Mutations in a minibinder against a DUF4398 domain-containing protein

A single phenylalanine stood out in the binding site as its only aromatic residue, on a helical surface otherwise made of aliphatic, polar and charged side chains. The target was a DUF4398 domain-containing protein from Acinetobacter dispersus, possibly one domain of it, and the binder was an 87-residue minibinder. All structures and outcomes described here were computed with a structural model and, however plausible, were not verified by measurement.

Target sequence: MEFQVKKAVILTLIFFLIGCHNSELKRLNNDLKNLEQKEQELAKEAEKAVENCDNAVQKFKDEEKQNKDNAQEFAKAAAEICQSSVDYKEKQLEVAEKILLVQVEIIAEESKGK

Starting binder sequence: LRRIIIRWIRRRIRRKFQRIEEALRVLKSDVKLSSGEQRRQERRRIRRIRRLIRRVEIQYVNFVEPVFFIFEFNGNPSSFLFLFLLL

Predicted starting complex, target first:
Amino acid sequence: MEFQVKKAVILTLIFFLIGCHNSELKRLNNDLKNLEQKEQELAKEAEKAVENCDNAVQKFKDEEKQNKDNAQEFAKAAAEICQSSVDYKEKQLEVAEKILLVQVEIIAEESKGK
Amino acid sequence: LRRIIIRWIRRRIRRKFQRIEEALRVLKSDVKLSSGEQRRQERRRIRRIRRLIRRVEIQYVNFVEPVFFIFEFNGNPSSFLFLFLLL
Repeated sequence: MEFQVKKAVILTLIFFLIGCHNSELKRLNNDLKNLEQKEQELAKEAEKAVENCDNAVQKFKDEEKQNKDNAQEFAKAAAEICQSSVDYKEKQLEVAEKILLVQVEIIAEESKGK
Repeated sequence: LRRIIIRWIRRRIRRKFQRIEEALRVLKSDVKLSSGEQRRQERRRIRRIRRLIRRVEIQYVNFVEPVFFIFEFNGNPSSFLFLFLLL
């Protein structure tokens, strides 16, 4: 009778440990999904900002060939527009690093559940 | 000059992610007795990680030209500091 109770307690503790493990995997996979979605959104914004930057640089080059006196204002405008592309790329890369770390954590957590 | 900087960036990115790849290799050796399905799932995850690393590398290389343009015409070194701090 007591042996069966101790066996049931041990099995209950093992079941709770398995439940905590599954909850952690669910949290990690949800974090990964959110980060991947954010990275994709930042990648889209970064791509748009790069296109705007390329257009602004082309405008500067065209003006430089036609009127060197006005080219400086176009260069300054292009630099400001291109700074936005740098800012979005920084954010995208930071999120990409977080994705890599979460992926490593998921692999480690999956190894525990064997 | 530009080519030298691009090569330096690629080397630094590879070193940064090489530590992540070594951690993955150690984890895989600890679970060599996995089932066949579990091994396929882990291979898929590792392949996704390597694709992301390559995408990040390409994006950093493509980053160099806008950073040079901003520095040349605005004199703002913060974009270069971002590259050095990240790497």

The binder's second helix made most of the starting contacts, from Arg45 beside the target's Glu110 to Phe69 and Phe73 against the target's Phe60. Its first helix lay along the target from Glu97 to Ser111. Each candidate was made from the running best and compared with it.

The first candidate changed isoleucine 49 to valine and asparagine 74 to serine, which, put simply, was predicted to make the binder stick to the target more tightly. Both positions lay in the second helix. Ile49 had rested on the target's Leu100 and Gln103, whereas the shorter valine reached only Gln103, and residue 74 only grazed the target's Ala79 in either form. Elsewhere, the binder's Tyr60 gained a hydrogen bond to the target's Glu97, and its Leu24 and Phe63 gained packing, while its Ile20 and Val56 lost some. A small resettling may have helped, but neither mutation could be credited alone. Both were carried forward in the new running best.

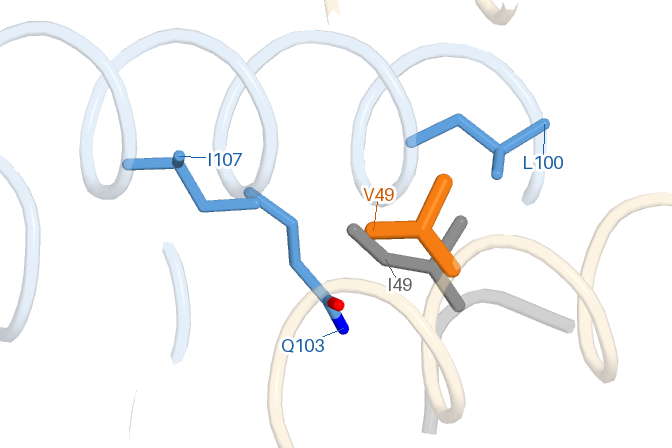
Isoleucine 49 to valine near the target's Leu100, Gln103 and Ile107, with the old side chain gray, the new one orange and target residues blue. These views use one predicted model apiece and draw its polar contacts as dashes; the discussion ignores those that don't recur across predictions.

Mutating isoleucine 70 to leucine, within the binder's second helix, strongly disfavored predicted binding. Ile70 had sat against the target's Cys82, Gln83 and Val86, and the leucine candidate could not be placed reliably. Since the two side chains are equal in size and similarly hydrophobic, the patch may have required the branching of isoleucine close to the backbone. Ile70 was kept.

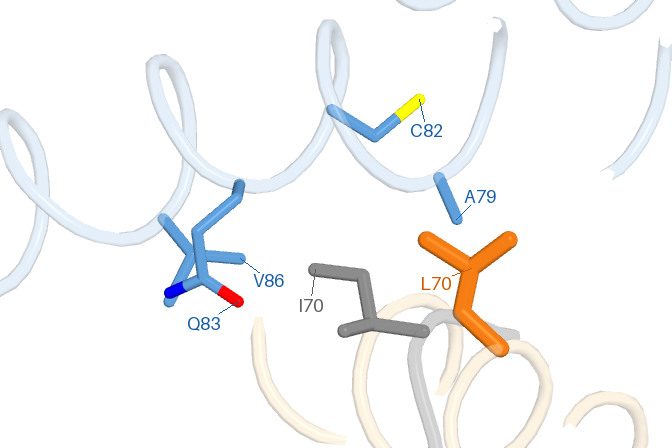
Isoleucine 70 to leucine, overlaid on the earlier pose, with the target's Ala79, Cys82, Gln83 and Val86.

The verdict on leucine 27 to tyrosine together with phenylalanine 69 to methionine was greatly reduced predicted binding. Leu27, in the first helix, had touched the target's Ala108, while Phe69 had lain among the target's Val57, Phe60, Ala78 and Ala79. No dependable arrangement emerged. Tyrosine may have been too bulky, or flexible methionine a poor substitute for a flat ring, but the pair left the cause open and was discarded.

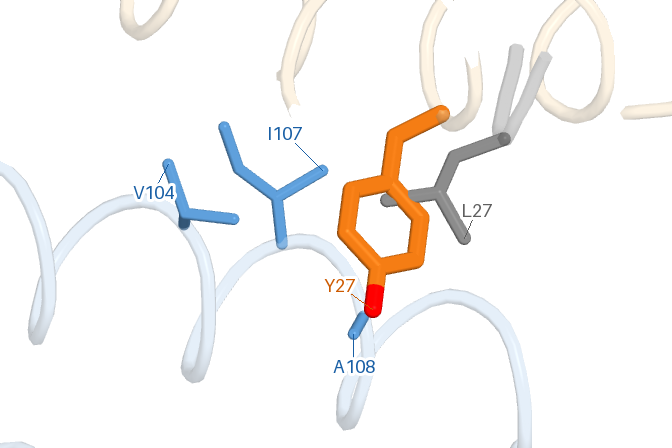
Leucine 27 to tyrosine with the target's Val104, Ile107 and Ala108.

Changing tyrosine 60 to phenylalanine was expected to make the binder hold the target less tightly. In the second helix, Tyr60 had laid its ring on the target's Leu93 and hydrogen-bonded to the target's Glu97. The candidate's position on the target was uncertain, but phenylalanine lacks only the hydroxyl, so loss of that bond was a likely cause. The tyrosine stayed.

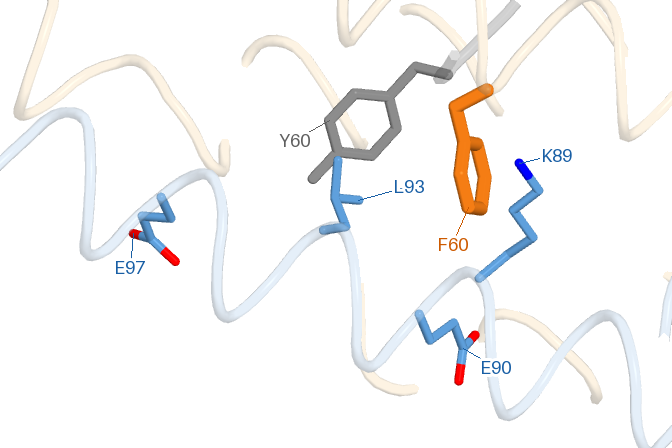
Tyrosine 60 to phenylalanine with the target's Lys89, Glu90, Leu93 and Glu97.

Replacing arginine 45 with methionine in the second helix weighed heavily against binding in the model. Arginine had served two purposes, packing along the target's Ile106 and Ile107 and forming a salt bridge with its Glu110. Methionine offers a long nonpolar chain without the charge, which may explain why no convincing complex was found. The running best was unchanged.

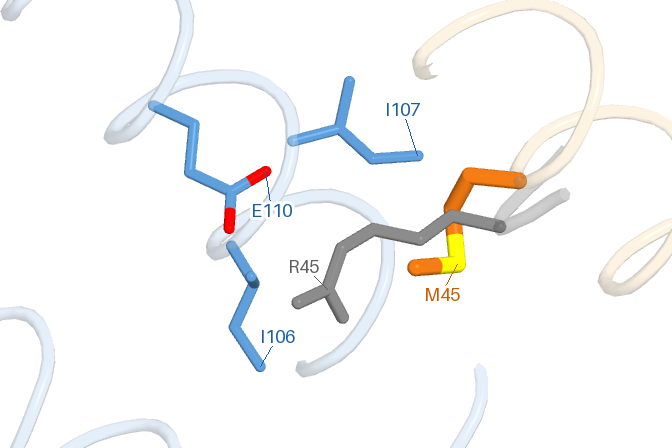
Arginine 45 to methionine with the target's Ile106, Ile107 and Glu110.

For isoleucine 20 to valine combined with isoleucine 46 to glutamine, the computed verdict was much weaker binding. Ile20, in the first helix, had only brushed the target's Val104, and Ile46, in the second, had only brushed its Ile107. The candidate had no trustworthy placement, and such marginal contacts did not explain the loss. Neither mutation was retained.

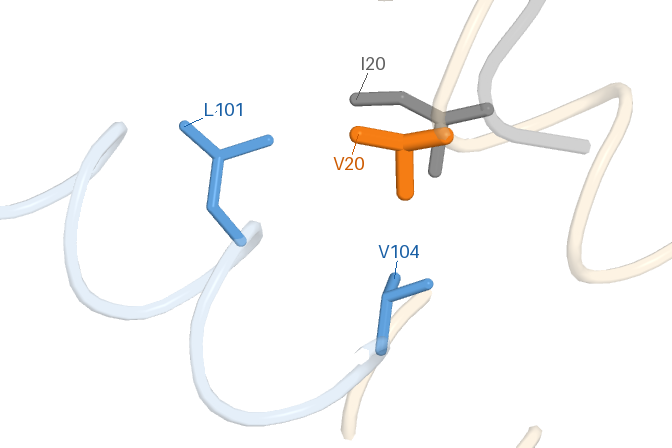
Isoleucine 20 to valine, overlaid on the earlier pose, with the target's Leu101 and Val104.

Put simply, phenylalanine 69 to alanine loosened the binder's predicted hold. The ring had covered the target's Val57, Phe60, Ala78 and Ala79, whereas alanine made no lasting contact. The binder shifted, gaining packing through its Phe17 and Ile20 and losing some through its Leu24, Arg45 and Leu52. This suggested that the ring anchored one end of the second helix, and Phe69 was kept.

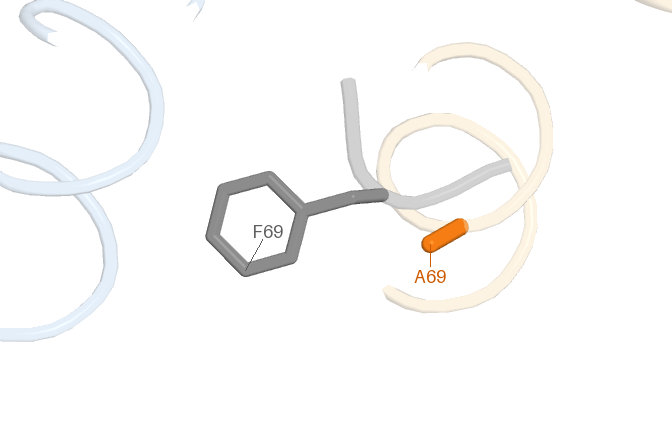
Phenylalanine 69 to alanine, with the old binder overlaid on the new pose and no target residue near enough to be drawn.

Mutating valine 49 to phenylalanine, within the binding region, strongly disfavored modelled binding. Valine had fitted against the target's Gln103, and with phenylalanine the model did not settle on a credible complex. A rigid ring may have been hard to accommodate where the helices approached closely. Val49 remained.

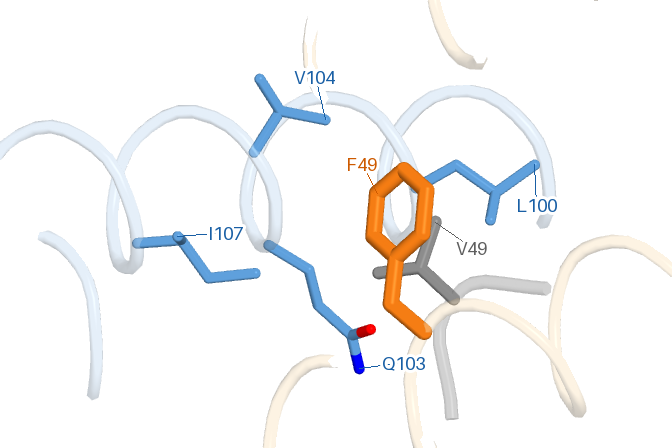
Valine 49 to phenylalanine with the target's Leu100, Gln103, Val104 and Ile107.

The verdict on leucine 86 to valine, in the binder's third helix, was a large fall in predicted binding. The leucine had made only glancing contact with the target's Glu97, and the candidate could not be positioned with confidence. The contacts gave no explanation, although valine's lower preference for helices might have disturbed the binder itself. The mutation was dropped.

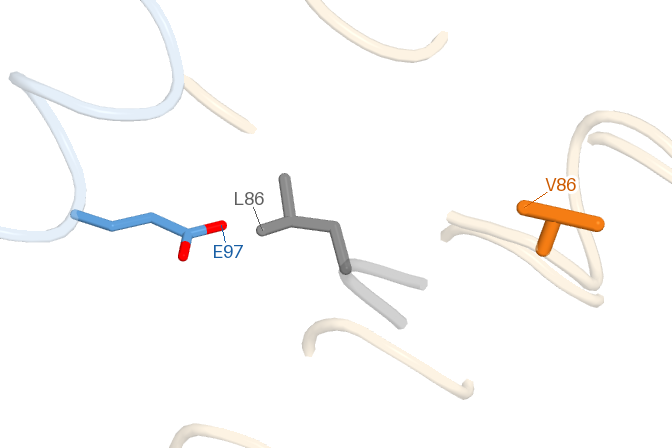
Leucine 86 to valine, overlaid on the earlier pose, with the target's Glu97.

With valine 49 changed to leucine, the binder was predicted to stick to the target about as before. Leucine kept the contact with the target's Gln103 and added its Leu100, and the binder's Val56 reached the target's Ala96. However, the binder's Leu24, Val31 and Leu52 each lost a contact. Gains and losses appeared to cancel, and the running best kept valine.

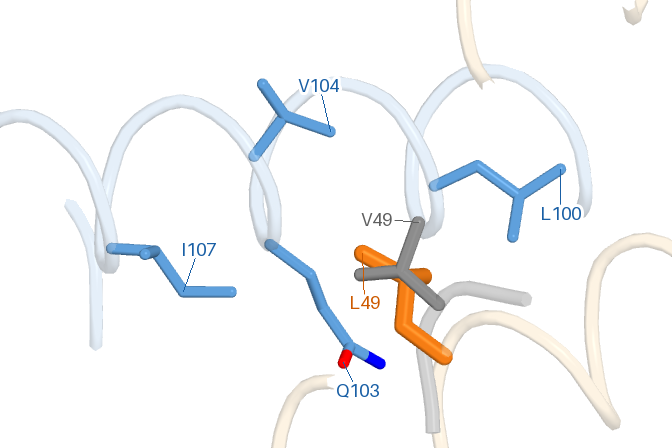
Valine 49 to leucine with the target's Leu100, Gln103, Val104 and Ile107.

Mutating isoleucine 20 to tyrosine, within the first helix, favored predicted binding. Where isoleucine had scarcely reached the target's Val104, tyrosine packed against its Leu101 and hydrogen-bonded to its Glu97. The binder's Val56 also gained the target's Ala96, while its Leu24 lost the target's Ile107. A long ring tipped with a hydroxyl seemed well matched to a nonpolar surface bordered by an acid. This candidate became the running best.

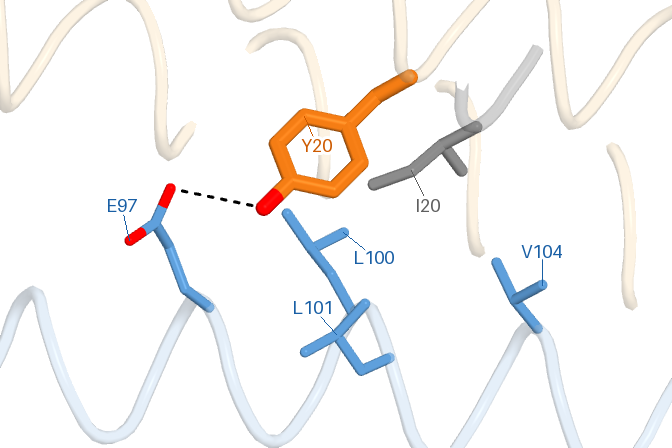
Isoleucine 20 to tyrosine with the target's Glu97, Leu100, Leu101 and Val104.

The modelled verdict on valine 31 to threonine with phenylalanine 69 to aspartate was sharply reduced binding. Val31, in the first helix, had no persistent target contact by this stage, while Phe69 still occupied the patch around the target's Phe60. No reliable complex was obtained. Bringing a charge to that hydrophobic patch was the more plausible cause, although the mutations were not separated. Both were rejected.

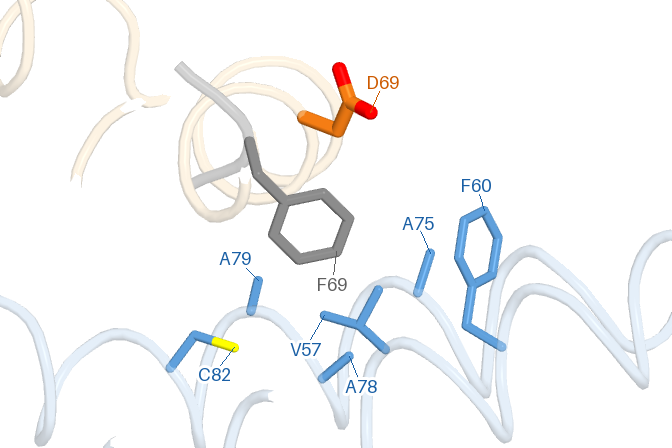
Phenylalanine 69 to aspartate, overlaid on the earlier pose, with the target's Val57, Phe60, Ala75, Ala78, Ala79 and Cys82.

In short, tyrosine 60 to glycine was expected to make the binder stick less tightly. Tyrosine had packed on the target's Leu93 and Glu97 and hydrogen-bonded to the latter, whereas glycine hardly met Leu93. The binder's Phe82 gained contact with that leucine, but its Val56 and Phe63 lost packing. As with phenylalanine here, the hydroxyl was gone, which again suggested that the bond to Glu97 mattered. Tyr60 was retained.

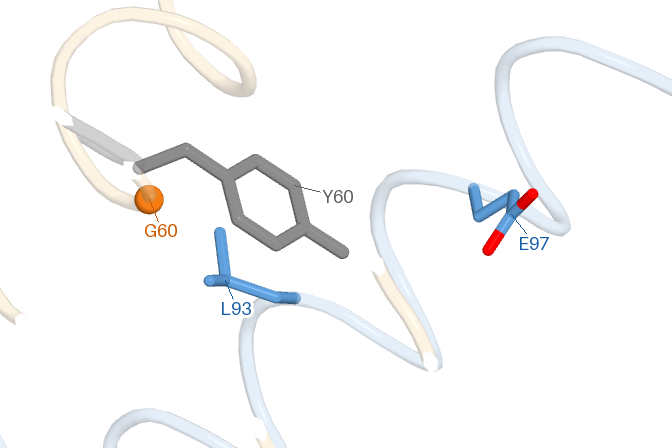
Tyrosine 60 to glycine with the target's Leu93 and Glu97.

Changing phenylalanine 63 to lysine and valine 67 to isoleucine, both in the second helix, strongly disfavored computed binding. Phe63 had spanned the target's Val86, Lys89, Glu90 and Leu93, and Val67 had lightly touched Val86. The candidate's placement was unresolved. Lysine would have brought a positive charge to nonpolar residues and close to the target's Lys89, but a contribution from isoleucine could not be excluded. The pair was not carried forward.

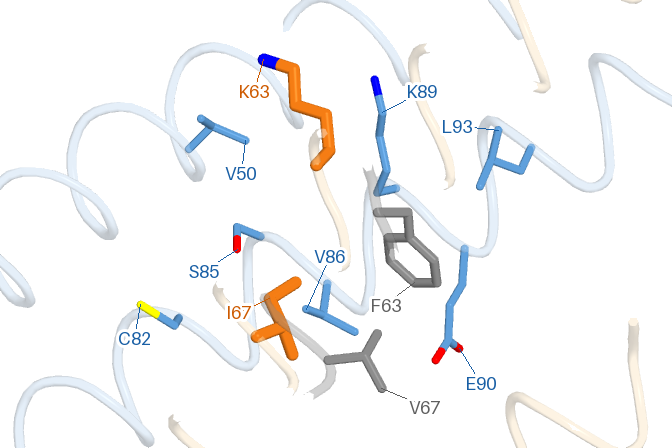
Phenylalanine 63 to lysine and valine 67 to isoleucine, overlaid on the earlier pose, with target residues including Val86, Lys89, Glu90 and Leu93.

The verdict on arginine 45 to valine was much poorer predicted binding. Valine could neither match arginine's reach along the target's Ile106 and Ile107 nor pair with its Glu110, and the model found no secure position for the binder. Together with the methionine result, this pointed to the salt bridge. Arg45 stayed.

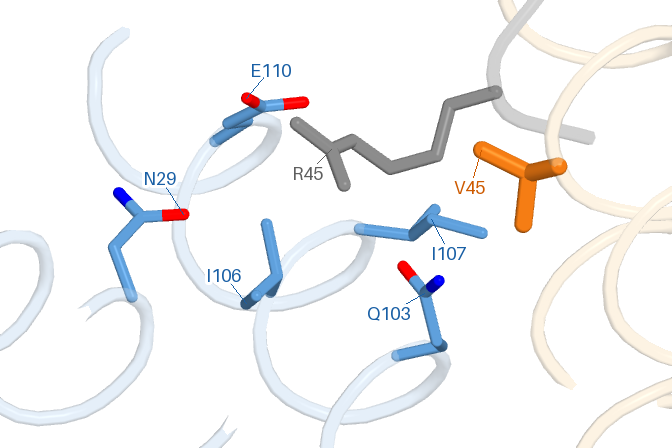
Arginine 45 to valine, overlaid on the earlier pose, with the target's Asn29, Gln103, Ile106, Ile107 and Glu110.

Valine 49 to tyrosine made the binder, in the model, adhere less tightly. Valine had by then contacted the target's Gln103 and Ile107. Tyrosine touched Leu100, Gln103 and Val104 instead, and the binder's Arg45 lost its packing on Ile107. The ring may have crowded its neighbors, consistent with the poor result for phenylalanine and the tolerance of leucine. Valine was kept.

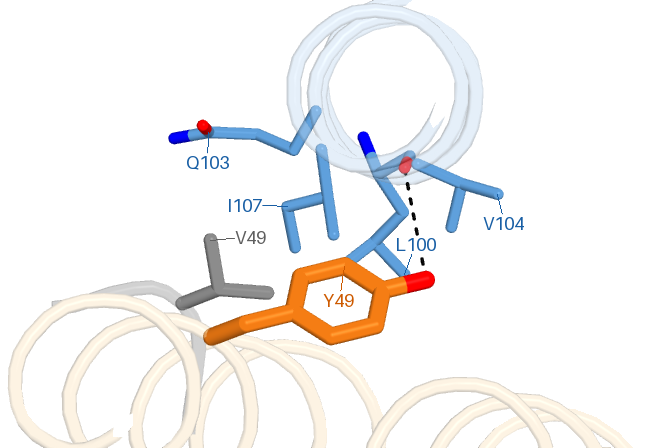
Valine 49 to tyrosine with the target's Leu100, Gln103, Val104 and Ile107.

Mutating arginine 45 to isoleucine within the binding region strongly disfavored predicted binding. Although isoleucine might have suited the target's Ile106 and Ile107, it removed the charge that paired with Glu110, and no dependable complex resulted. Hydrophobic packing alone appeared insufficient at this position, and the running best stood.

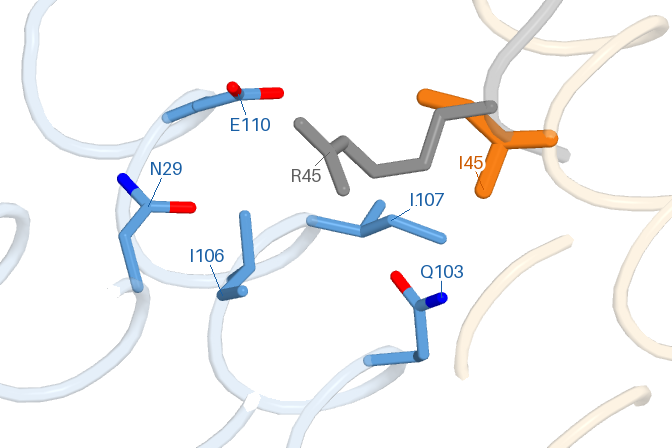
Arginine 45 to isoleucine, overlaid on the earlier pose, with the target's Asn29, Gln103, Ile106, Ile107 and Glu110.

The verdict on phenylalanine 63 to leucine was improved predicted binding. Leucine preserved the packing on the target's Val86, Lys89 and Leu93 and gave up only Glu90. Two hydrogen bonds appeared, from the binder's Gln59 to the target's Lys89 and from the binder's Ser79 to the target's Gln83. The smaller, still nonpolar side chain may have let these polar groups approach. The mutation was carried forward.

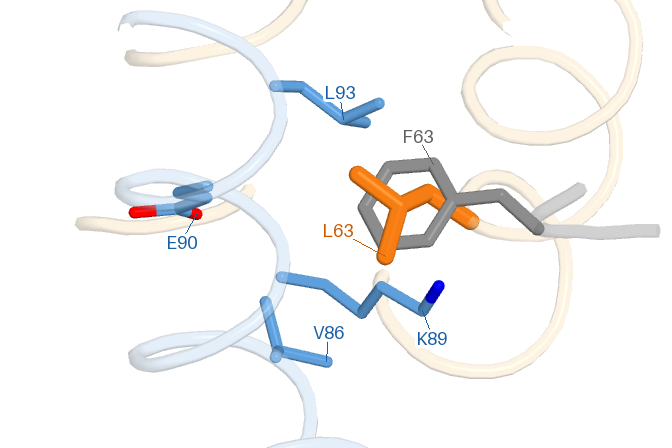
Phenylalanine 63 to leucine with the target's Val86, Lys89, Glu90 and Leu93.

This candidate was the best overall, with a confidently modelled interface and far better predicted binding than the starting design. It carried isoleucine 20 to tyrosine, isoleucine 49 to valine, phenylalanine 63 to leucine and asparagine 74 to serine.

Final binder sequence: LRRIIIRWIRRRIRRKFQRYEEALRVLKSDVKLSSGEQRRQERRRIRRVRRLIRRVEIQYVNLVEPVFFIFEFSGNPSSFLFLFLLL

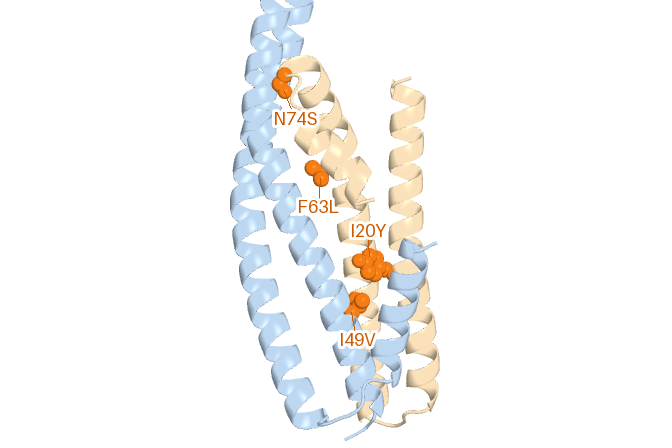
The whole final complex, with the target pale blue, the binder pale orange and side chains that differ from the start shown as orange spheres.

Overall, the predictions favored a long hydrophobic contact secured by a few polar interactions. At one end, the patch around the target's Phe60 was best served by phenylalanine at binder position 69, and the target's Cys82, Gln83 and Val86 by isoleucine at position 70. In the middle, the target's Val86, Lys89 and Leu93 preferred leucine to phenylalanine at binder position 63, and the target's Glu97 favored hydrogen-bonding tyrosines at binder positions 20 and 60. Toward the other end, the target's Gln103 suited a modest aliphatic residue such as valine or leucine at binder position 49, and its Glu110 favored arginine at binder position 45. The predictions argued against aromatic rings at binder position 49, nonpolar replacements at 45, removal of the hydroxyl at 60 or the ring at 69, and even the conservative swaps tried at 70 and 86. Charged residues at binder positions 63 and 69 also appeared unfavorable, although they were examined only alongside other mutations.